Engineer: The target is holo-[acyl-carrier-protein] synthase.

Its sequence is: MSEILGLGHDVVDVDAFSQQWHEPSSTMRKLFSVRELRQCTMRAALKHDEEALHAAARWAGKESVIKAWSEAIADGTVPFTIDSVPWNEIEILDDSRGRPQVILGESLAQSLTRSIAARSPATWHISLSHDGSIASAVAILVHSSDH

The starting minibinder is: LNLEEEVLVIRYQAKRAKSTEEALERLRYIEYDAELLDENRIIVTIDDRGKIVKYEVTRKGGKFTIERKN

Predicted structure:
């Protein structure tokens, strides 16, 4: 049996994101891991578009992950502050079939486990999409009962 | 990433660079092992599952090209 612990959705304006991405003093790349940046570039090269588009989709993914996580712990556990999120440790990485996966840094994964306690273990499901100037993501955190 | 995908990444970053120095910075920022050979050339070293592969990124006429060197 599976139980949905949280659902998050986010929409990013790609044009606005791209404008910030290309600012000379931009630190937006620091929101992503090196692995994520390499994949964004690779996707842009393959599809003949821009790395900022692929980064925007993953940014929507990271925000969706945090929203889903926040829902999962809304029942009175430790508050999670958005200002302290290590965004580059919430990796949205394509697997060998090109499907996005959520990968949390070790410390962040431990924090997730503690925050949902007896509802562990949990797995992430994520979907990214973009069309025109809109990038979108949905993330779902799911608890699987032992069989 | 496989080697073909690594080359796409290196090529993309070099093509967006306005100078050899910028190309080096872009490649190092995403943690490629890149070194300046001279004012127009960068060598990028990739460890492909224990095999060392080298690519030369060369600036000609304001444009960058990439060539495998081994």
């Amino acid at each position: 049996m599976s139980e949905i612990l949280g659902l998050g959705h986010d929409v990013v304006d790609v044009d606005a994101f791209s404008q910030q991405w290309h600012e000379p003093s931009s630190t937006m790349r620091k929101l992503f891991s090196v692995r994520e940046l390499r994949q964004c570039t690779m996707r842009a090269a393959l599809k003949h578009d821009e790395e900022a588009l692929h980064a925007a989709a993953r940014w929507a993914g990271k925000e969706s992950v945090i929203k889903a996580w926040s829902e999962a712990i809304a029942d009175g556990t430790v508050p999670f502050t958005i200002d302290s999120v290590p965004w580059n440790e919430i990796e949205i990485l394509d697997d060998s079939r090109g499907r996005p996966q959520v990968i949390l840094g070790e410390s962040l994964a431990q924090s997730l486990t503690r925050s949902i306690a007896a509802r562990s273990p949990a797995t992430w499901h994520i979907s990214l999409s973009h069309d025109g100037s809109i990038a979108s993501a949905v993330a779902i955190l799911v608890h699987s009962s032992d069989h | 990433l496989n080697l073909e995908e690594e080359v796409l990444v290196i090529r993309y970053q070099a093509k967006r660079a306005k100078s050899t120095e910028e190309a080096l910075e872009r490649l190092r920022y995403i943690e490629y092992d890149a070194e300046l050979l001279d004012e127009n050339r960068i060598i990028v070293t990739i460890d492909d599952r224990g095999k060392i592969v080298k690519y030369e990124v060369t600036r000609k006429g304001g444009k960058f090209t990439i060539e495998r060197k081994n």

Analyst: All the structures and binding effects here are computed predictions, and none is an experimental measurement.

Engineer: Does V9→N, in the binder's first helix, weaken or strengthen binding?

Analyst: It weakens predicted binding. Neither this design nor the starting one has a reliable placement on the target, so contacts can't explain why. The starting sequence remains our baseline, the best design so far.

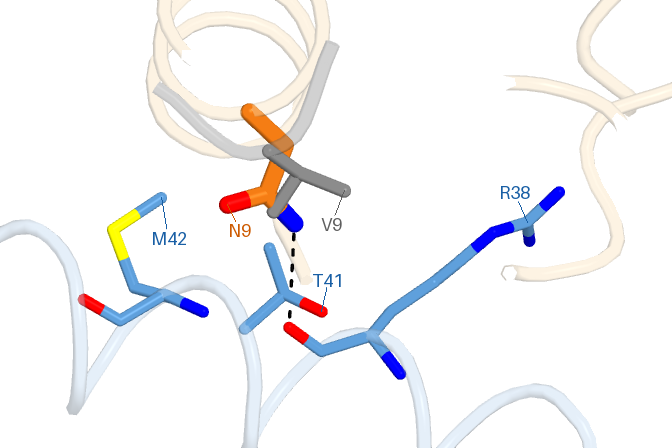
V9→N is shown with the old side chain in gray, the new one in orange, and target residues R38, T41 and M42 in blue. Only one of the repeated predictions is pictured each time, with dashes for its possible hydrogen bonds; the discussion ignores those that don't recur across predictions.

Engineer: What comes of E6→D with Q13→D, both in the first helix?

Analyst: Decline, as modelled. One mutation shortens an acidic side chain, and the other replaces a neutral amide with a shorter acid. The binder still has no settled position, and the two effects can't be separated. Both are dropped.

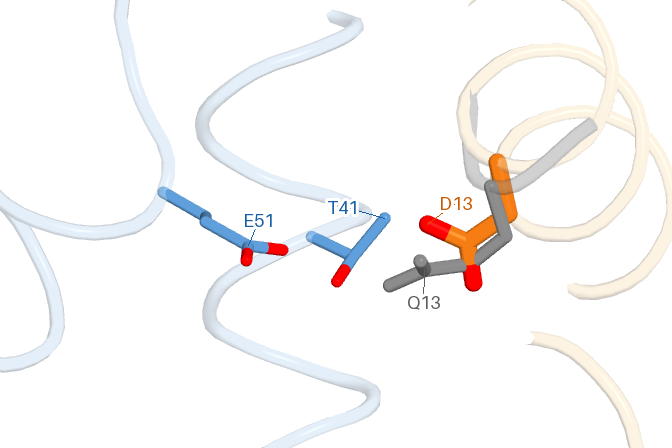
Q13→D is shown with target residues T41 and E51.

Engineer: What are R16→K and Y29→L likely to do to binding?

Analyst: Likely enhance it. The binder now takes a well-defined position. Its K16, in the first helix, forms a salt bridge with E50 in a target loop, while its L29, in the second helix, rests against the target's R29. Lysine complements the acid, and leucine can suit the hydrocarbon stretch of an arginine. Either mutation could be responsible, and both enter the baseline.

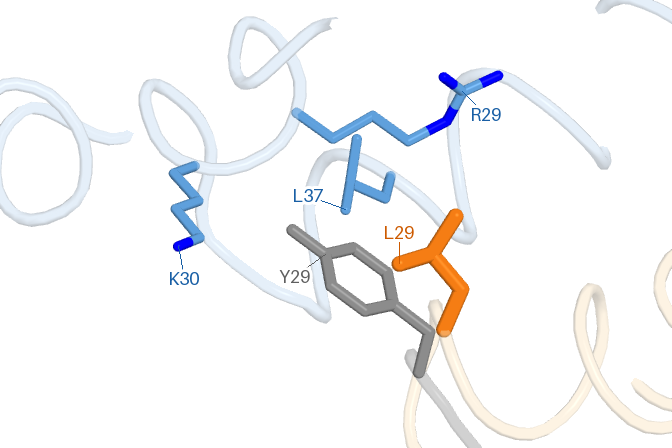
The binder's Y29→L is shown with target residues R29, K30 and L37.

Engineer: What's the verdict on the loop mutations L1→K and E31→F?

Analyst: Unfavorable: much weaker predicted binding. In the baseline, L1 lies against target R38, while E31 touches target V34 and hydrogen-bonds to R38 through its backbone. The mutant has no dependable placement. A lysine near that arginine might be repelled, but the bulky phenylalanine could matter as much. Neither is kept.

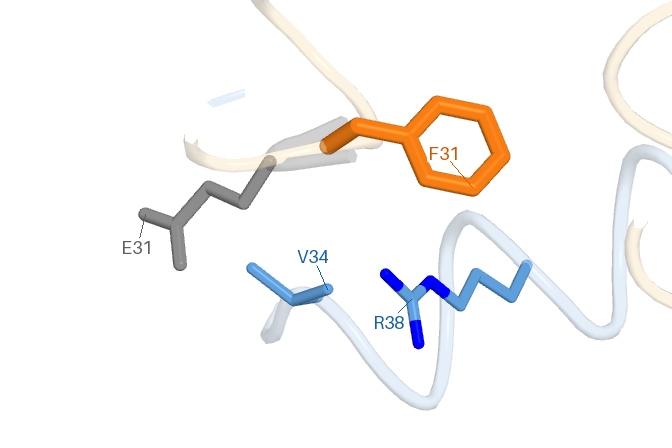
E31→F is shown with target residues V34 and R38.

Engineer: Does L8→P strengthen binding or weaken it?

Analyst: The prediction is that it weakens it. L8 makes a hydrophobic contact with target L46, and with proline the binding arrangement becomes uncertain. Proline lacks the backbone NH that a helix uses for hydrogen bonding, so it probably distorts the first helix. The baseline stands.

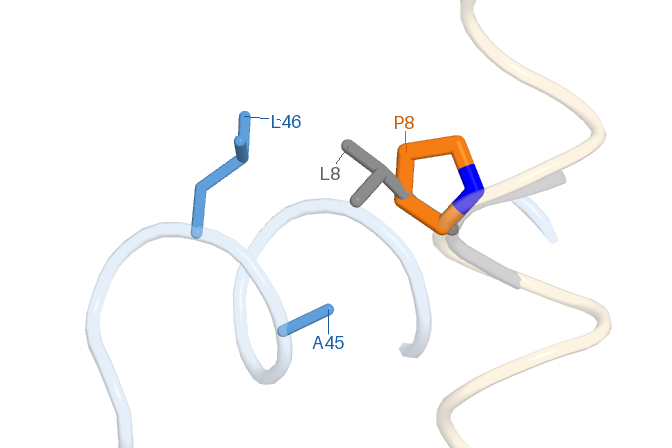
L8→P is shown with target residues A45 and L46.

Engineer: How would you sum up Y12→A with E31→H?

Analyst: A predicted decline. From the first helix, Y12 nestles against target T41, A44, A45 and E51, and hydrogen-bonds to E50 and the backbone of E51. Alanine could replace little of that, and the design loses its defined position. Histidine also changes the residue beside target V34 and R38, so the blame can't be assigned. Both are discarded.

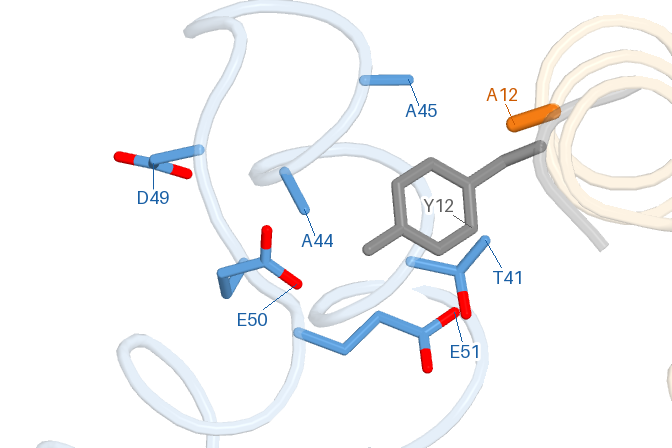
Y12→A is shown with target residues T41, A44, A45, D49, E50 and E51.

Engineer: What should I expect from V9→P with Y12→V?

Analyst: Binding is expected to diminish sharply. V9 sits against target T41 and M42, next to the patch that Y12 covers, and the mutant no longer docks convincingly. Proline may bend the helix, and valine lacks the tyrosine's reach and hydroxyl. Either could be costly, and neither goes forward.

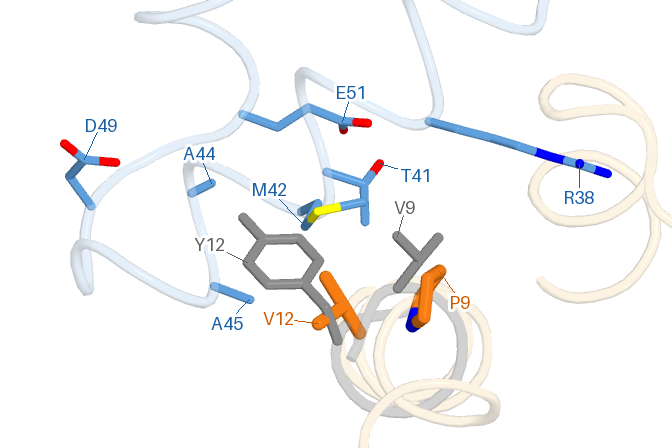
V9→P and Y12→V are shown with target residues including R38, T41, M42, A45 and E51.

Engineer: What's the binding verdict on V9→N with E31→K?

Analyst: Favorable: much stronger predicted binding, and both join the baseline. N9 keeps valine's contacts with target T41 and M42 and adds hydrogen bonds to the backbone of R38 and M42. K31 touches target V34 and bonds to R38 through its backbone, as glutamate does.

Elsewhere, the binder's L8 gains contact with target A45, and its I30 with target T41. Y12 trades its hydrogen bond to target E50 for one to the backbone of D49. The asparagine's bonds are a plausible contributor, but V9→N alone hurts the starting design, so any benefit seems to depend on the surrounding sequence.

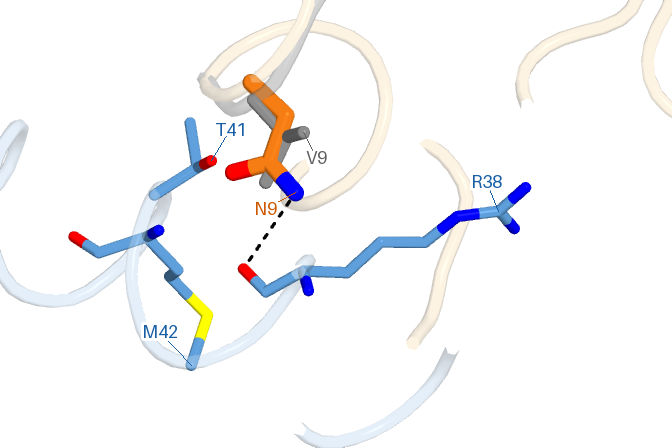
V9→N is shown with target residues R38, T41 and M42.

Engineer: Do L29→Q and K31→L weaken or strengthen binding?

Analyst: They weaken it greatly in the prediction. The binder's L29 meets target R29, and its K31 meets V34 and R38, but the mutant can't be placed with confidence. Glutamine may pack less well than leucine, or the loop may miss its charged residue. The pair doesn't tell us which, and the baseline is unchanged.

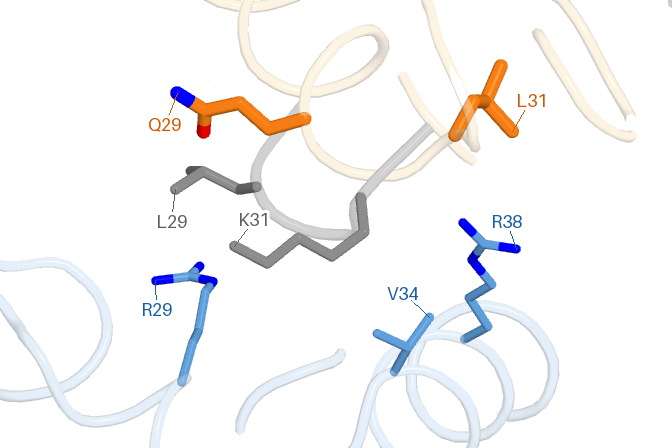
L29→Q and K31→L are overlaid on the baseline's pose, with target residues R29, V34 and R38.

Engineer: Give me the consequence of Y12→V alone.

Analyst: Decline, and a large one is predicted. Y12 spans target T41, A44, A45 and E51 and bonds to the backbone of D49. With valine, no clear binding arrangement remains. This isolates position 12 and suggests that a short, branched side chain can't bridge the target's helix and the adjoining loop. Tyrosine stays.

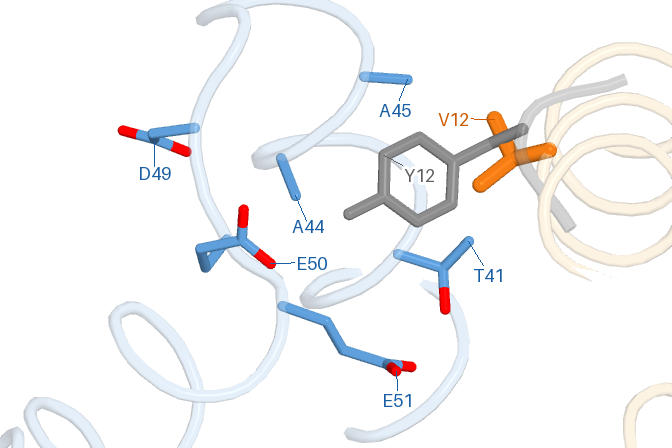
Y12→V is shown with target residues T41, A44, A45, D49, E50 and E51.

Engineer: What's E6→D likely to do by itself?

Analyst: Likely enhance binding. Both acids only graze target R38, and the one other change is that the binder's L8 loses contact with target A45, so the contacts don't explain the predicted gain. D6 enters the baseline. This casts suspicion on Q13→D in the earlier pairing, although the background differs.

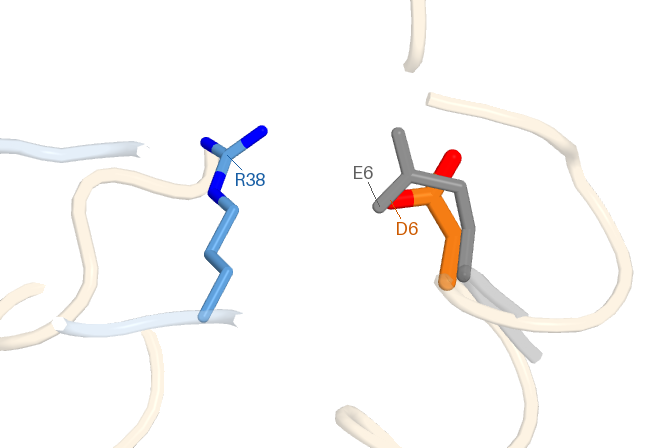
E6→D is shown with target residue R38.

Engineer: What's the verdict on Y12→I with K31→G?

Analyst: Unfavorable: far weaker computed binding, with no trustworthy placement. Isoleucine is hydrophobic but has neither the ring that covers target T41, A44, A45 and E51 nor a group to bond with the backbone of D49 and E51. Glycine removes the side chain near target V34 and may loosen the loop. Both could contribute, and neither is retained.

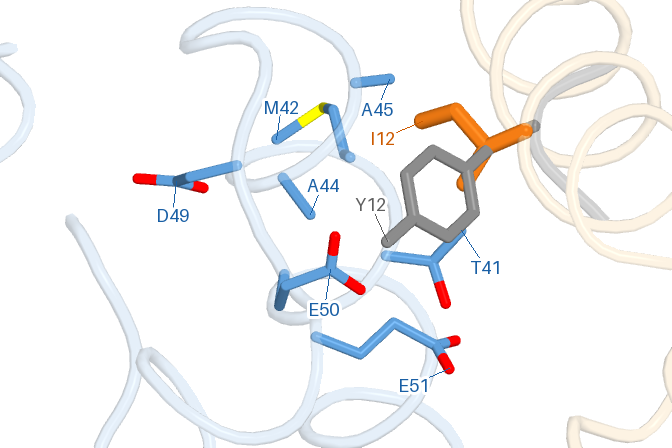
Y12→I is overlaid on the baseline's pose, with target residues including T41, A44, A45, D49 and E51.

Engineer: Is binding weaker or stronger with L8→I?

Analyst: Stronger, as modelled. The side chain's contact moves from target L46 to M42. Meanwhile N9 stops packing against M42, and Y12 loses its bond to the backbone of target E51. Isoleucine branches closer to the backbone, which may fit the flexible methionine well enough to outweigh those losses. I8 is carried forward.

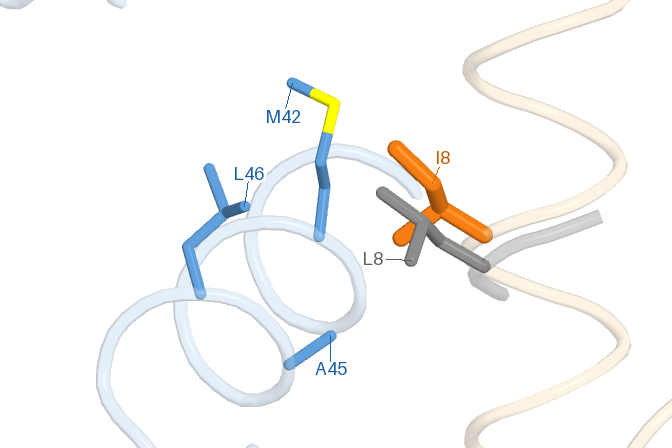
L8→I is shown with target residues M42, A45 and L46.

Engineer: Briefly, what follows from I30→E with Y32→N?

Analyst: A steep predicted decline. I30, in the second helix, lies against target L37 and T41 and bonds to R38 through its backbone. Y32, in the following loop, leans on R38. The mutant's position is unresolved. A charge beside the leucine could be costly, as could removing the ring from the arginine, so neither takes sole blame. The baseline holds.

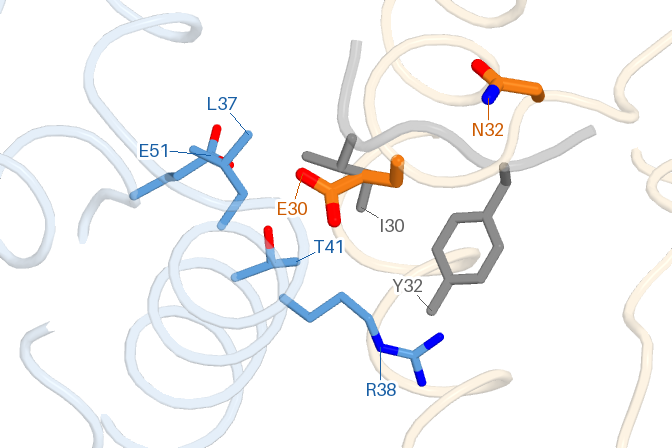
I30→E and Y32→N are shown with target residues L37, R38, T41 and E51.

Engineer: What is Y12→N likely to do?

Analyst: Likely diminish binding a great deal. Without the ring over target T41, A44, A45 and E51, the predicted complex is ill-defined. Asparagine can form hydrogen bonds but is probably too short to cover that patch and reach the backbone of D49. Like valine, it fails to stand in for tyrosine, which we keep.

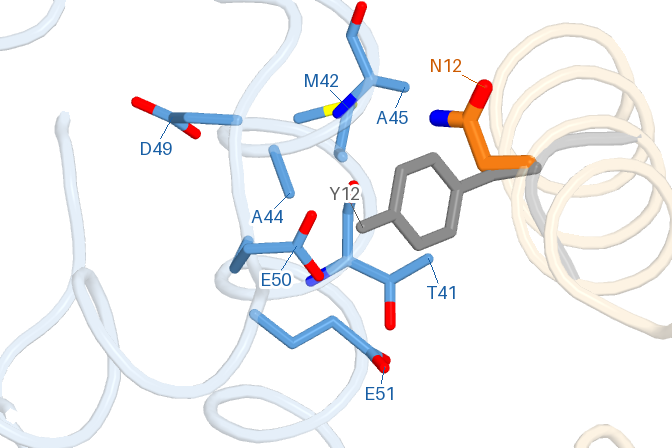
Y12→N is overlaid on the baseline's pose, with target residues including T41, A44, A45, D49 and E51.

Engineer: How do you judge D6→E with N9→A?

Analyst: Unfavorable: weaker predicted binding, though the binder stays docked. E6 forms a salt bridge with target R38, which D6 hardly reaches, and the binder's L1 gains contact there too. A9 still touches target T41 but loses the hydrogen bonds to the backbone of R38 and M42. That loss may matter, but D6→E also undoes an earlier gain. An added salt bridge doesn't guarantee a better design, and D6 and N9 remain.

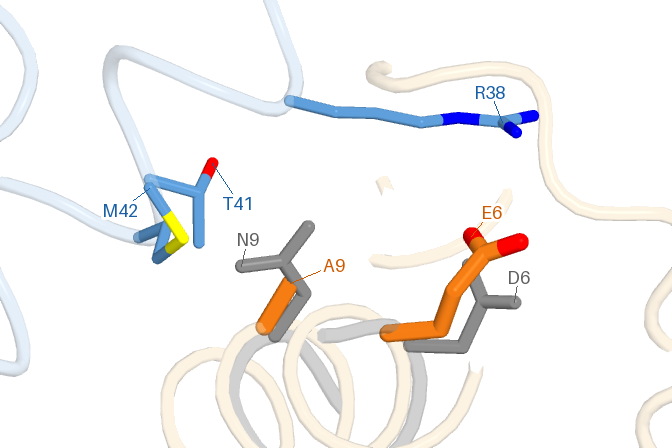
D6→E and N9→A are shown with target residues R38, T41 and M42.

Engineer: Do Q13→H and I30→Q strengthen or weaken binding?

Analyst: They are predicted to weaken it severely. Q13, in the first helix, touches target T41 and hydrogen-bonds to both T41 and E51, while I30 covers L37 and T41. The mutant finds no convincing fit. Histidine may miss the amide's bonding geometry, and glutamine makes a hydrophobic contact polar. Their shares are unknown, and both are set aside.

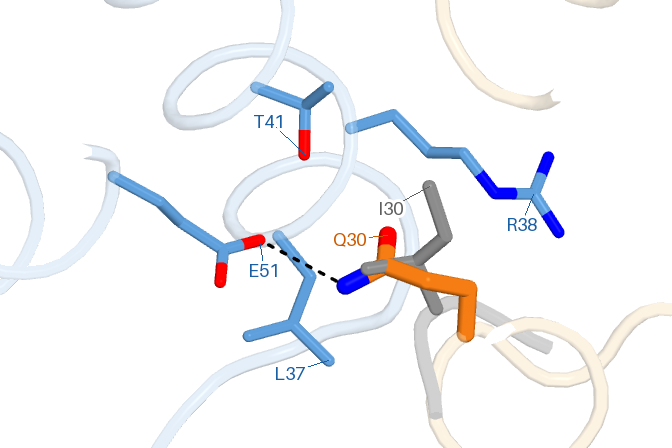
I30→Q is shown with target residues L37, R38, T41 and E51.

Engineer: What verdict describes Q13→Y?

Analyst: Decline, by a wide margin in the prediction. Glutamine's slim, flexible side chain bonds to target T41 and E51, whereas the tyrosine design has no reliable docking. The rigid ring probably crowds the site and puts its hydroxyl in the wrong place for those bonds. Q13 stays.

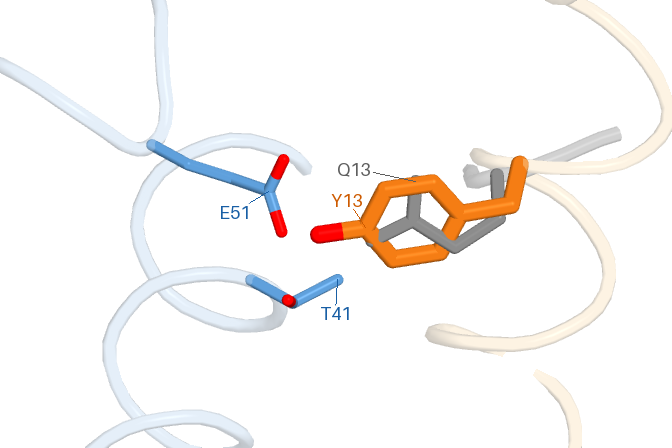
Q13→Y is overlaid on the baseline's pose, with target residues T41 and E51.

Engineer: What is Q13→Y likely to do when paired with Y32→V?

Analyst: Likely diminish binding substantially. The design gives up both the amide that bonds to target T41 and E51 and the ring against R38, and its predicted placement is uncertain. Q13→Y is already very damaging alone, so this says little about valine at 32 except that it offers no rescue. Neither is adopted.

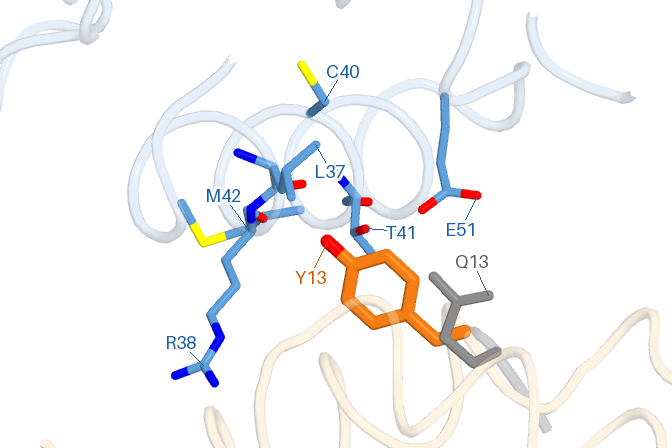
Q13→Y is shown with this design overlaid on the baseline's pose, among target residues including L37, R38, T41 and E51.

Engineer: Which design is best overall?

Analyst: The one carrying E6→D, L8→I, V9→N, R16→K, Y29→L and E31→K. Its predicted binding is far better than the starting design's, and its interface is modelled with confidence.

Its sequence is: LNLEEDVINIRYQAKKAKSTEEALERLRLIKYDAELLDENRIIVTIDDRGKIVKYEVTRKGGKFTIERKN

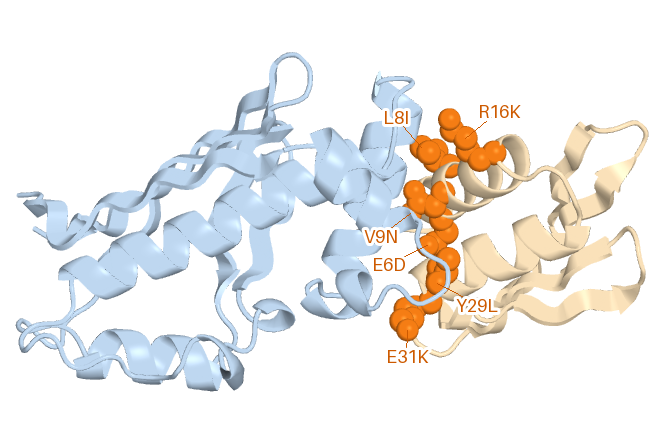
The whole final complex shows the target in pale blue and the binder in pale orange, with side chains that differ from the start as orange spheres.

Engineer: So what does this target want from a binder?

Analyst: The predictions favor a first helix that combines packing with hydrogen bonds around target T41. The clearest cases are the binder's Y12, whose ring covers T41, A44, A45 and E51 and which bonds to the backbone of D49, and its Q13, whose amide links T41 and E51. Isoleucine is preferred to leucine at binder position 8, where it joins E5 against target M42. Aspartate is preferred to glutamate at 6, for no evident structural reason.

The favored design also has a small amide, N9, bonding to the target's backbone, and positive side chains, K16 and R26, pairing with target E50 and E51. Its hydrophobic L29 meets target R29, and I30 meets L37 and T41. In its loop, K31 touches target V34 and Y32 lies against R38, which also bonds to the binder's backbone at 30 and 31. These preferences are less certain because they rest on paired mutations or on contacts alone.

The predictions argue against smaller side chains at binder position 12 and tyrosine at 13. More tentatively, they disfavor proline in the first helix, polar or charged replacements for I30, and removing the ring at 32.